# Minibinder variants against an SCP domain-containing protein from Eubacteriales

Target sequence: MSSGAGSPTASLPSPSRPAANSSPNGTGTLSYPEQVVRLVNKEREKAGLQPLAISQPAEAAALVRAKETEQSFSHTRPDGRQFSTALLEQGARFRTAGENIAWGQRTPEQVMQGWMNSSGHRANILNASYTAIGVGYYRNAAGTNYWTQLFTG

Starting binder: MEKRVEKEFVLKNGEKLRVEVVRDPDGIVTINISDDPNLTSSNFLAGRLSKEEIKRAIRNRFKAMGIEFDEDEVFKALDLDKLFEPQ

In silico complex, binder last:
Amino acid sequence: MSSGAGSPTASLPSPSRPAANSSPNGTGTLSYPEQVVRLVNKEREKAGLQPLAISQPAEAAALVRAKETEQSFSHTRPDGRQFSTALLEQGARFRTAGENIAWGQRTPEQVMQGWMNSSGHRANILNASYTAIGVGYYRNAAGTNYWTQLFTG
Amino acid sequence: MEKRVEKEFVLKNGEKLRVEVVRDPDGIVTINISDDPNLTSSNFLAGRLSKEEIKRAIRNRFKAMGIEFDEDEVFKALDLDKLFEPQ
Repeated sequence: MSSGAGSPTASLPSPSRPAANSSPNGTGTLSYPEQVVRLVNKEREKAGLQPLAISQPAEAAALVRAKETEQSFSHTRPDGRQFSTALLEQGARFRTAGENIAWGQRTPEQVMQGWMNSSGHRANILNASYTAIGVGYYRNAAGTNYWTQLFTG
Repeated sequence: MEKRVEKEFVLKNGEKLRVEVVRDPDGIVTINISDDPNLTSSNFLAGRLSKEEIKRAIRNRFKAMGIEFDEDEVFKALDLDKLFEPQ
């Protein structure tokens, strides 16, 4: 909720900022969230699982969560609610959900390596009950990167 | 308001595993399992679960993580009945 303050005013009306979290410039390269999804689906293919589909509600929620984890690095949100309420706020429907979070890694490959080297995070990525994913990437003013995967099934 | 139970376990390889189960006022259950230090956390949300469904979800998660555990010891330590107590 509370974004940082403060700085130069653009004179334009306040448009949405979905591209701010990592869209490439149109050279045919994938955004960081898209690269993470691609890497997730490579790992799932190796394990014999169906690929996850990108869910726009989950992607929106994952960006919210990436920003929140700067304030509190936890699956409990800064206001005390569980991470899954971010999915509900964006209109996602699911019977089950999962979240992986990380901070500091500079690239999709680095963050995926960290998650796959952790059994709990790997278990989310390789969970056969999930069918959809949203990834959030947020770089704060100090240059620190925050990454979130939200899975739903 | 919400009810929660939390316990930290030390795995055979020395890693710490924190298990937290939260049941909110609407009855929605979140199962947080993290192998927590500085870099990561992970969760599994199982939706609105009975106590037995919570146990099954934890079992299945530990199995998917490759963790061997004593079920009686883990579930006694978590004391899941506290999630269902009246306010």

All structures were predicted, and every binding outcome was computed from them rather than measured.

1. The replacement N43P ranked lower than the starting design. The binder's Asn43, in strand 4, had hydrogen-bonded to the target's His75 and Asn124, rested against Phe83 and paired backbones with Glu99. The variant could not be placed reliably on the target. Proline lacks a backbone NH and fits strands poorly, so it probably disrupted the pairing.

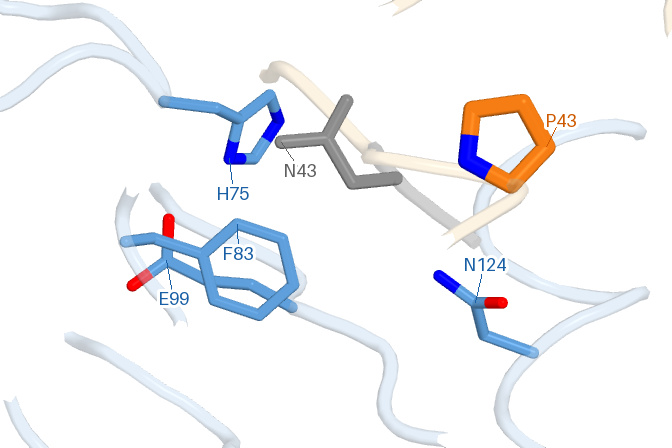
N43P near His75, Phe83, Glu99 and Asn124, with the old side chain gray, the new one orange and target residues blue. Here and below, any dashes link polar atoms that lie close in one sampled model; the text counts only contacts that most of the models share.

2. Combining S41P with N43P gave a poorer predicted binder than the start, with an uncertain binding mode. The binder's loop residue Ser41 had hydrogen-bonded to the target's His75 and His121. Since N43P alone had already unsettled the model, this variant said little about proline at 41.

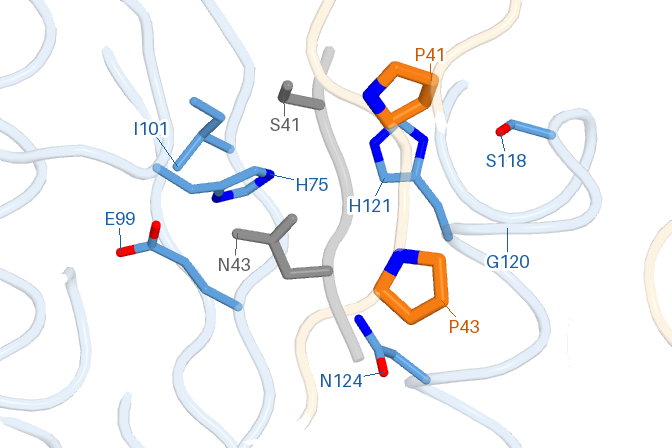
S41P and N43P near the target's His75, Glu99, His121 and Asn124.

3. D24E with F44I was computed to be unfavorable. In the binder, Asp24 of strand 2 had no consistent target contact, and Phe44 of strand 4 only grazed the target's Thr96, Ala97, Asn127 and Tyr130. No dependable complex emerged, which these sparse contacts did not explain.

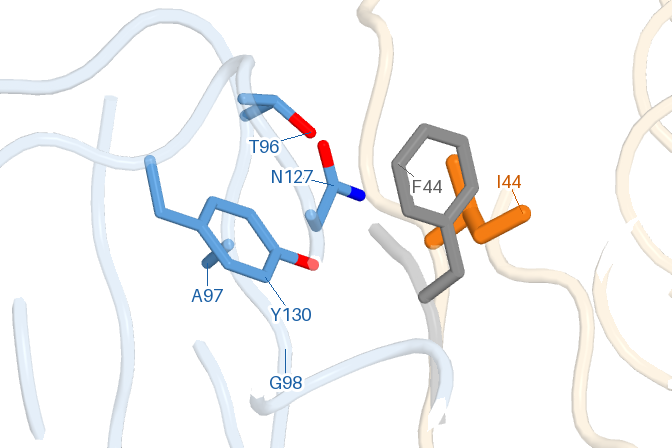
F44I near the target's Thr96, Ala97, Asn127 and Tyr130.

4. The variant with S41P, L45A and G47M ranked higher and became the current lead. Pro41 kept a backbone hydrogen bond to the target's His75, though the bond to His121 was lost. In strand 4, Ala45 kept the pairing with the target's Ala97 and gained contact with Phe83. Where Gly47 had made no lasting contact, Met47 lay against the target's Phe94 and Arg95 and paired with the Arg95 backbone. Longer strand pairing and added nonpolar contact plausibly helped, but no replacement was tested alone.

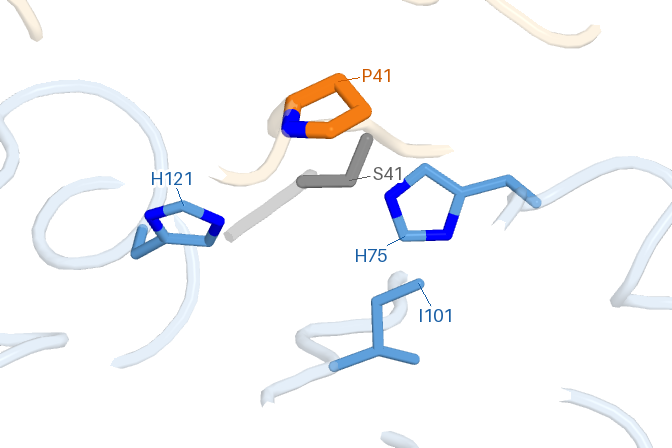
S41P near the target's His75, Ile101 and His121.

5. T40H, M47D and M65Y together ranked far lower than the current lead, and the binder's position became uncertain. Its loop residue Thr40 had fitted against the target's Phe73 and Ile101, while Met65 in helix 1 had covered Ser119 and Gly120. Larger rings may have crowded these sites, or the short, charged Asp47 may have been a poor substitute for methionine beside the target's Phe94.

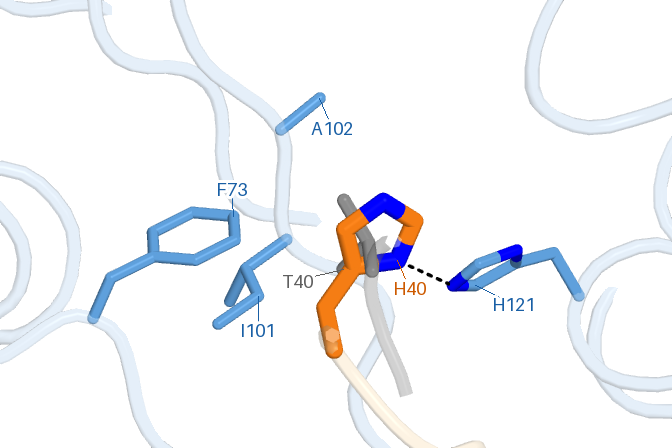
T40H near the target's Phe73, Ile101 and His121.

6. V22I with F44I produced a far better predicted binder, which took over as the current lead. Ile22 in strand 2 brushed the target's Gln82, as valine had, and Ile44 made only light contact with Thr96 and Ala97. The contacts did not account for the gain, although isoleucine favors strands and may have steadied the binder's sheet. F44I had also been part of the lower-ranked variant 3, so its own contribution remained unclear.

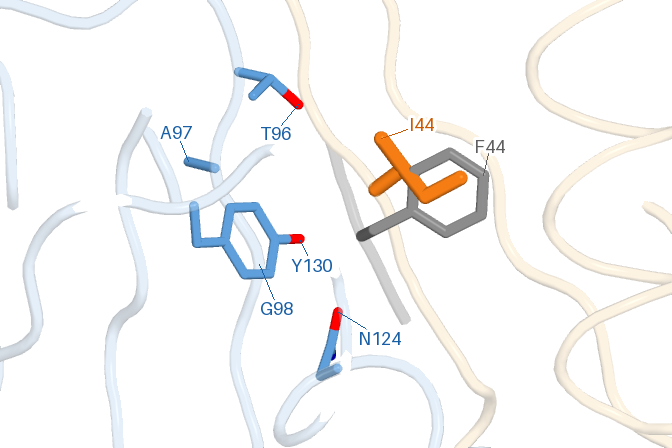
F44I near the target's Thr96, Ala97, Gly98, Asn124 and Tyr130.

7. D35S with P41I was computed to be strongly unfavorable. In the current lead, the binder's loop residue Asp35 hydrogen-bonded to the target's Ser119, and Pro41 sat against His75. The variant had no well-defined placement. Losing proline's rigidity just before strand 4 may have mattered, but the two replacements could not be separated.

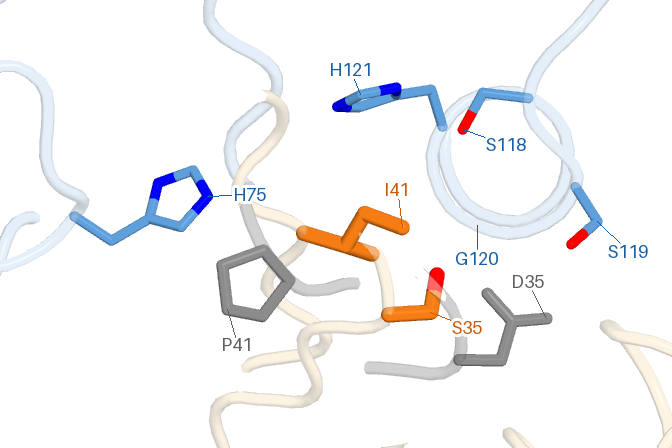
P41I and D35S near the target's His75, Ser119 and His121.

8. The pair I22R and D35E ranked far lower. Arg22 formed hydrogen bonds to the target's Thr76 and the Gly80 backbone, whereas Glu35 merely skimmed Ser119, to which Asp35 had been bonded. The new bonds evidently did not offset the costs, perhaps including the loss of a hydrophobic strand residue at 22.

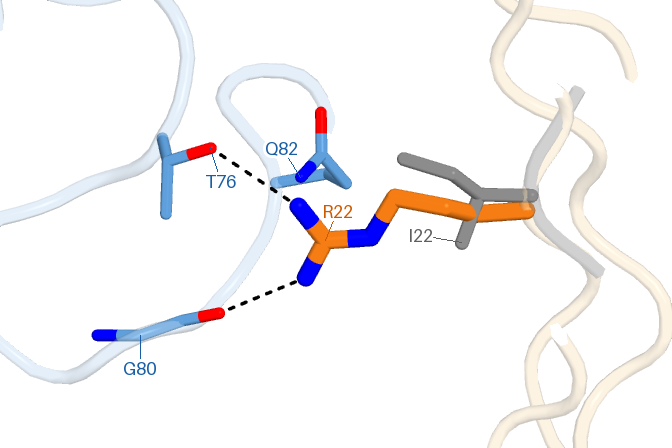
I22R near the target's Thr76, Gly80 and Gln82.

9. A46Y alone gave a better predicted binder and was carried forward into the current lead. Both alanine and tyrosine at this strand 4 position lay against the target's Thr96, but the ring presumably covered more surface, and tyrosine also suits strands better. The gain came despite lost hydrogen bonds from the binder's Asp35 to Ser119 and from its Asn43 to His75, suggesting that neither was essential.

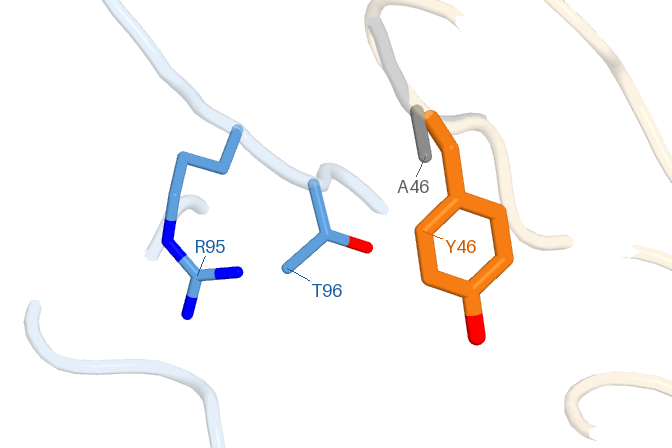
A46Y near the target's Arg95 and Thr96.

10. With Y46F, A64Q and M65I, the ranking was essentially unchanged, and the current lead was kept. Phe46 still rested on the target's Thr96. In helix 1, Gln64 stayed at the fringe of the target's Ala123, and Ile65 covered Ser119 and Gly120 as methionine had. Unless opposing effects canceled, the tyrosine hydroxyl was dispensable and position 65 accepted another aliphatic side chain.

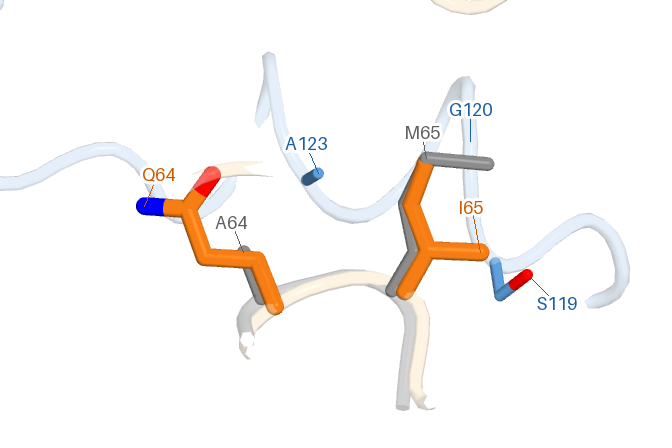
M65I and A64Q near the target's Ser119, Gly120 and Ala123.

11. I22H, I28T and T40W made a much poorer predicted binder. Trp40 still met the target's Phe73 but lost threonine's contact with Ile101 and its hydrogen bonds to His121, instead touching Ser74 and bonding to the Gly6 backbone. His22 had less contact with the target's Gln82, and Thr28 in strand 3 no longer reached Leu88. The binder shifted on the target, possibly because tryptophan was too bulky for the threonine site.

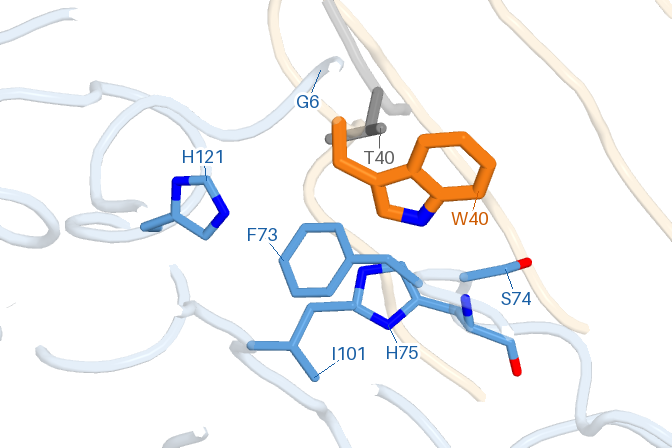
T40W near the target's Gly6, Phe73, Ser74, Ile101 and His121.

12. The combination of T30A, L39T and S42A was computed to be highly unfavorable. Ala42, in strand 4, touched the target's Gly120 and His121 but lacked the hydroxyl with which serine had bonded to the Gly120 backbone. Ala30 in strand 3 settled against the target's Gln82, and Thr39 in the loop lost a faint contact with Ser118. The binder's Thr40 also lost a hydrogen bond to His121, while other bonds appeared elsewhere. Weaker anchoring at the target's Gly120 and His121 was one possible cause.

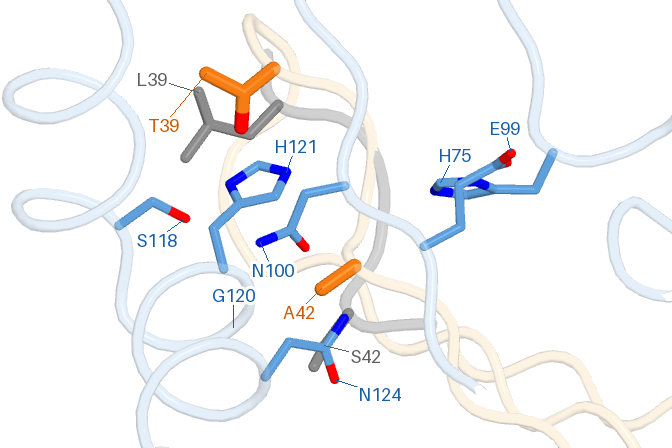
S42A and L39T near the target's Ser118, Gly120 and His121.

13. T40E, Y46I and R61A ranked far below the current lead, with no trustworthy arrangement of the complex. Arg61, in the binder's helix 1, had lain along the target's Ala123 and hydrogen-bonded to Asn124, a reach alanine lacks. The variant also removed the ring over the target's Thr96 and introduced a charge where Thr40 had met the nonpolar Phe73 and Ile101. Any of these could have contributed.

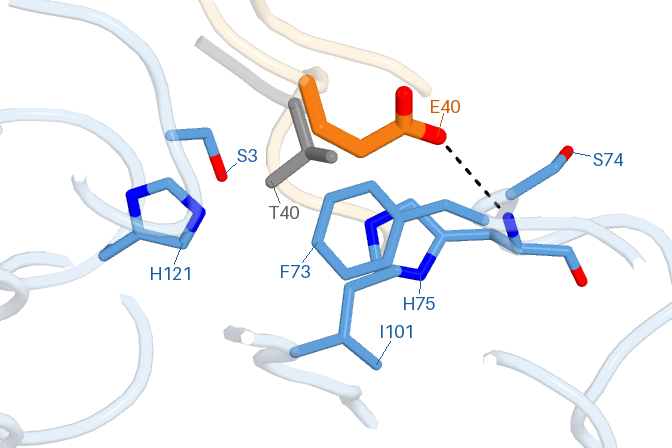
T40E near the target's Phe73, Ile101 and His121.

14. On its own, Y46S yielded a far poorer predicted binder. Ser46 kept contact with the target's Thr96 and even added a hydrogen bond to it, while the binder's Ser42 lost its bond to the Gly120 backbone. A small polar group apparently could not replace the broad surface of an aromatic ring.

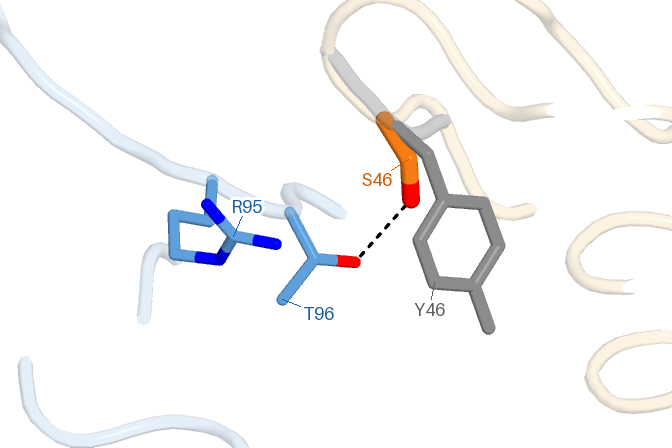
Y46S near the target's Arg95 and Thr96.

15. I28V with N32R, both in strand 3, ranked much lower. Arg32 hydrogen-bonded to the target's Thr76 and Gln82, whereas asparagine had only skirted His75, and Val28 lost a marginal contact with Leu88. The binder's Ser42 again lost its bond to the Gly120 backbone. As in variant 8, an arginine reaching the target's Thr76 accompanied a large drop, perhaps because exposed hydrogen bonds gain little over those to water.

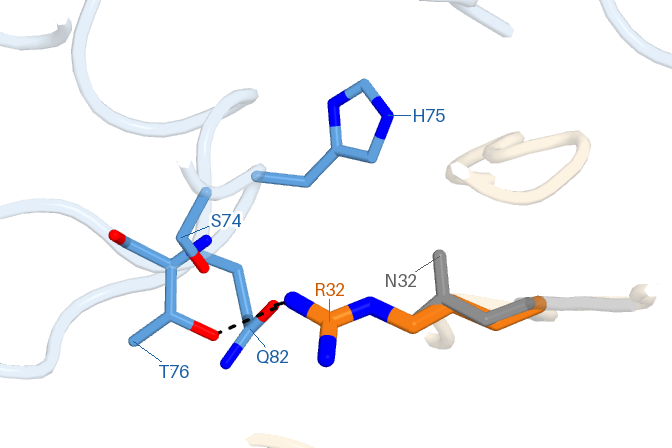
N32R near the target's His75, Thr76 and Gln82.

16. Y46W was computed to be about neutral, leaving the current lead in place. Trp46 lay on the target's Thr96 just as tyrosine had. This supported a preference for an aromatic ring, with no evident benefit from a larger one.

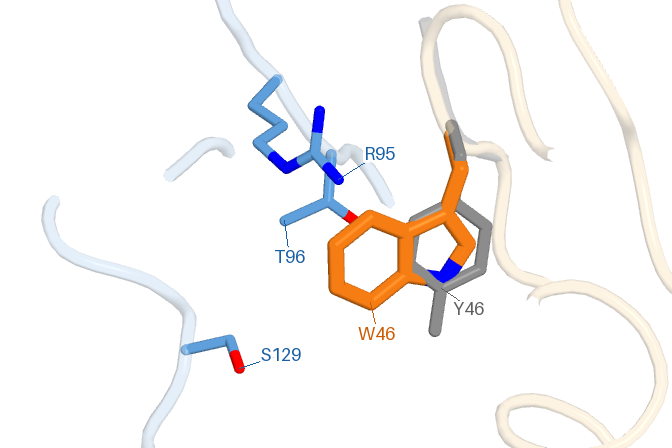
Y46W near the target's Arg95, Thr96 and Ser129.

17. T30I with A45V was computed to be strongly unfavorable, and the binding mode was left unresolved. The binder's Ala45 had sat against the target's Phe83 while its backbone bonded to Thr96 and Ala97, and Thr30 had lightly touched Gln82 and Phe83. Extra bulk at both positions may have crowded Phe83. Leucine had been accommodated at 45 in the starting design, so size at that position alone was an incomplete explanation.

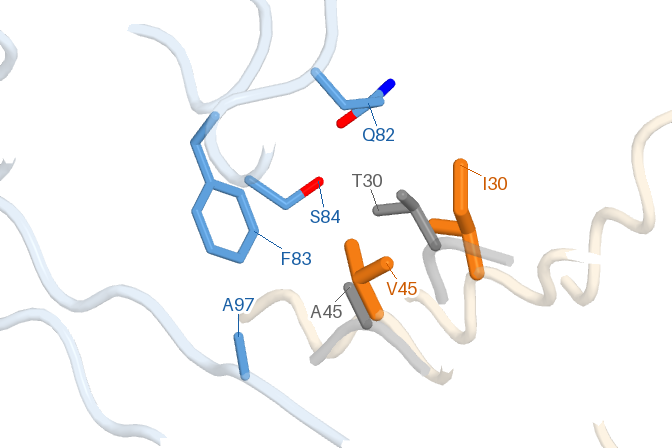
A45V and T30I near the target's Gln82, Phe83 and Ala97.

The best design overall was variant 9, which carried V22I, S41P, F44I, L45A, A46Y and G47M. It ranked far higher than the start, and its interface was predicted with confidence.

Final binder: MEKRVEKEFVLKNGEKLRVEVIRDPDGIVTINISDDPNLTPSNIAYMRLSKEEIKRAIRNRFKAMGIEFDEDEVFKALDLDKLFEPQ

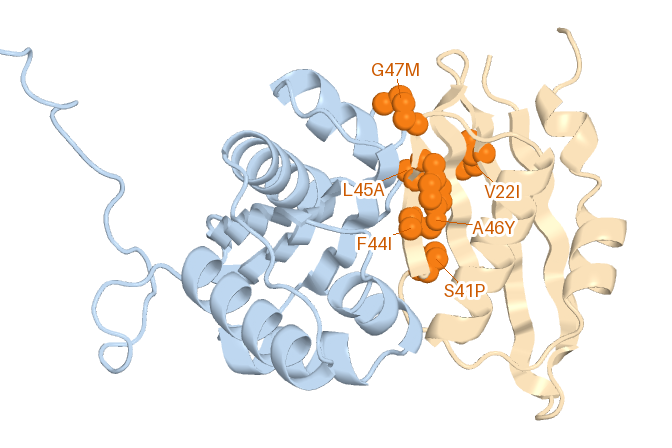
The final complex, with the target pale blue, the binder pale orange and side chains that differ from the start as orange spheres.

The predictions favored a binder whose strand 4 ran along the target's Arg95 to Glu99, with backbone hydrogen bonds from Ala45 and Met47. On that strand, the clearest preference was for an aromatic residue at 46 over the target's Thr96. The best design also placed Asn43 by the target's His75, Glu99 and Asn124, a small Ala45 against Phe83, and a long, nonpolar Met47 against Phe94.

Support for the other positions came only from combined replacements. It pointed to a compact Thr40 by the target's Phe73, Ile101 and His121, Pro41 against His75, and the Ser42 hydroxyl at Gly120. It also favored Arg61 reaching the target's Asn124, methionine or isoleucine at 65 over Ser119 and Gly120, and isoleucine at 22 and 44.

The predictions most directly disfavored proline at binder position 43 and serine at 46. Less certainly, they argued against bulky or charged residues at 40, aspartate at 47, enlarging 30 and 45 together, and arginines at 22 or 32, despite the hydrogen bonds these added.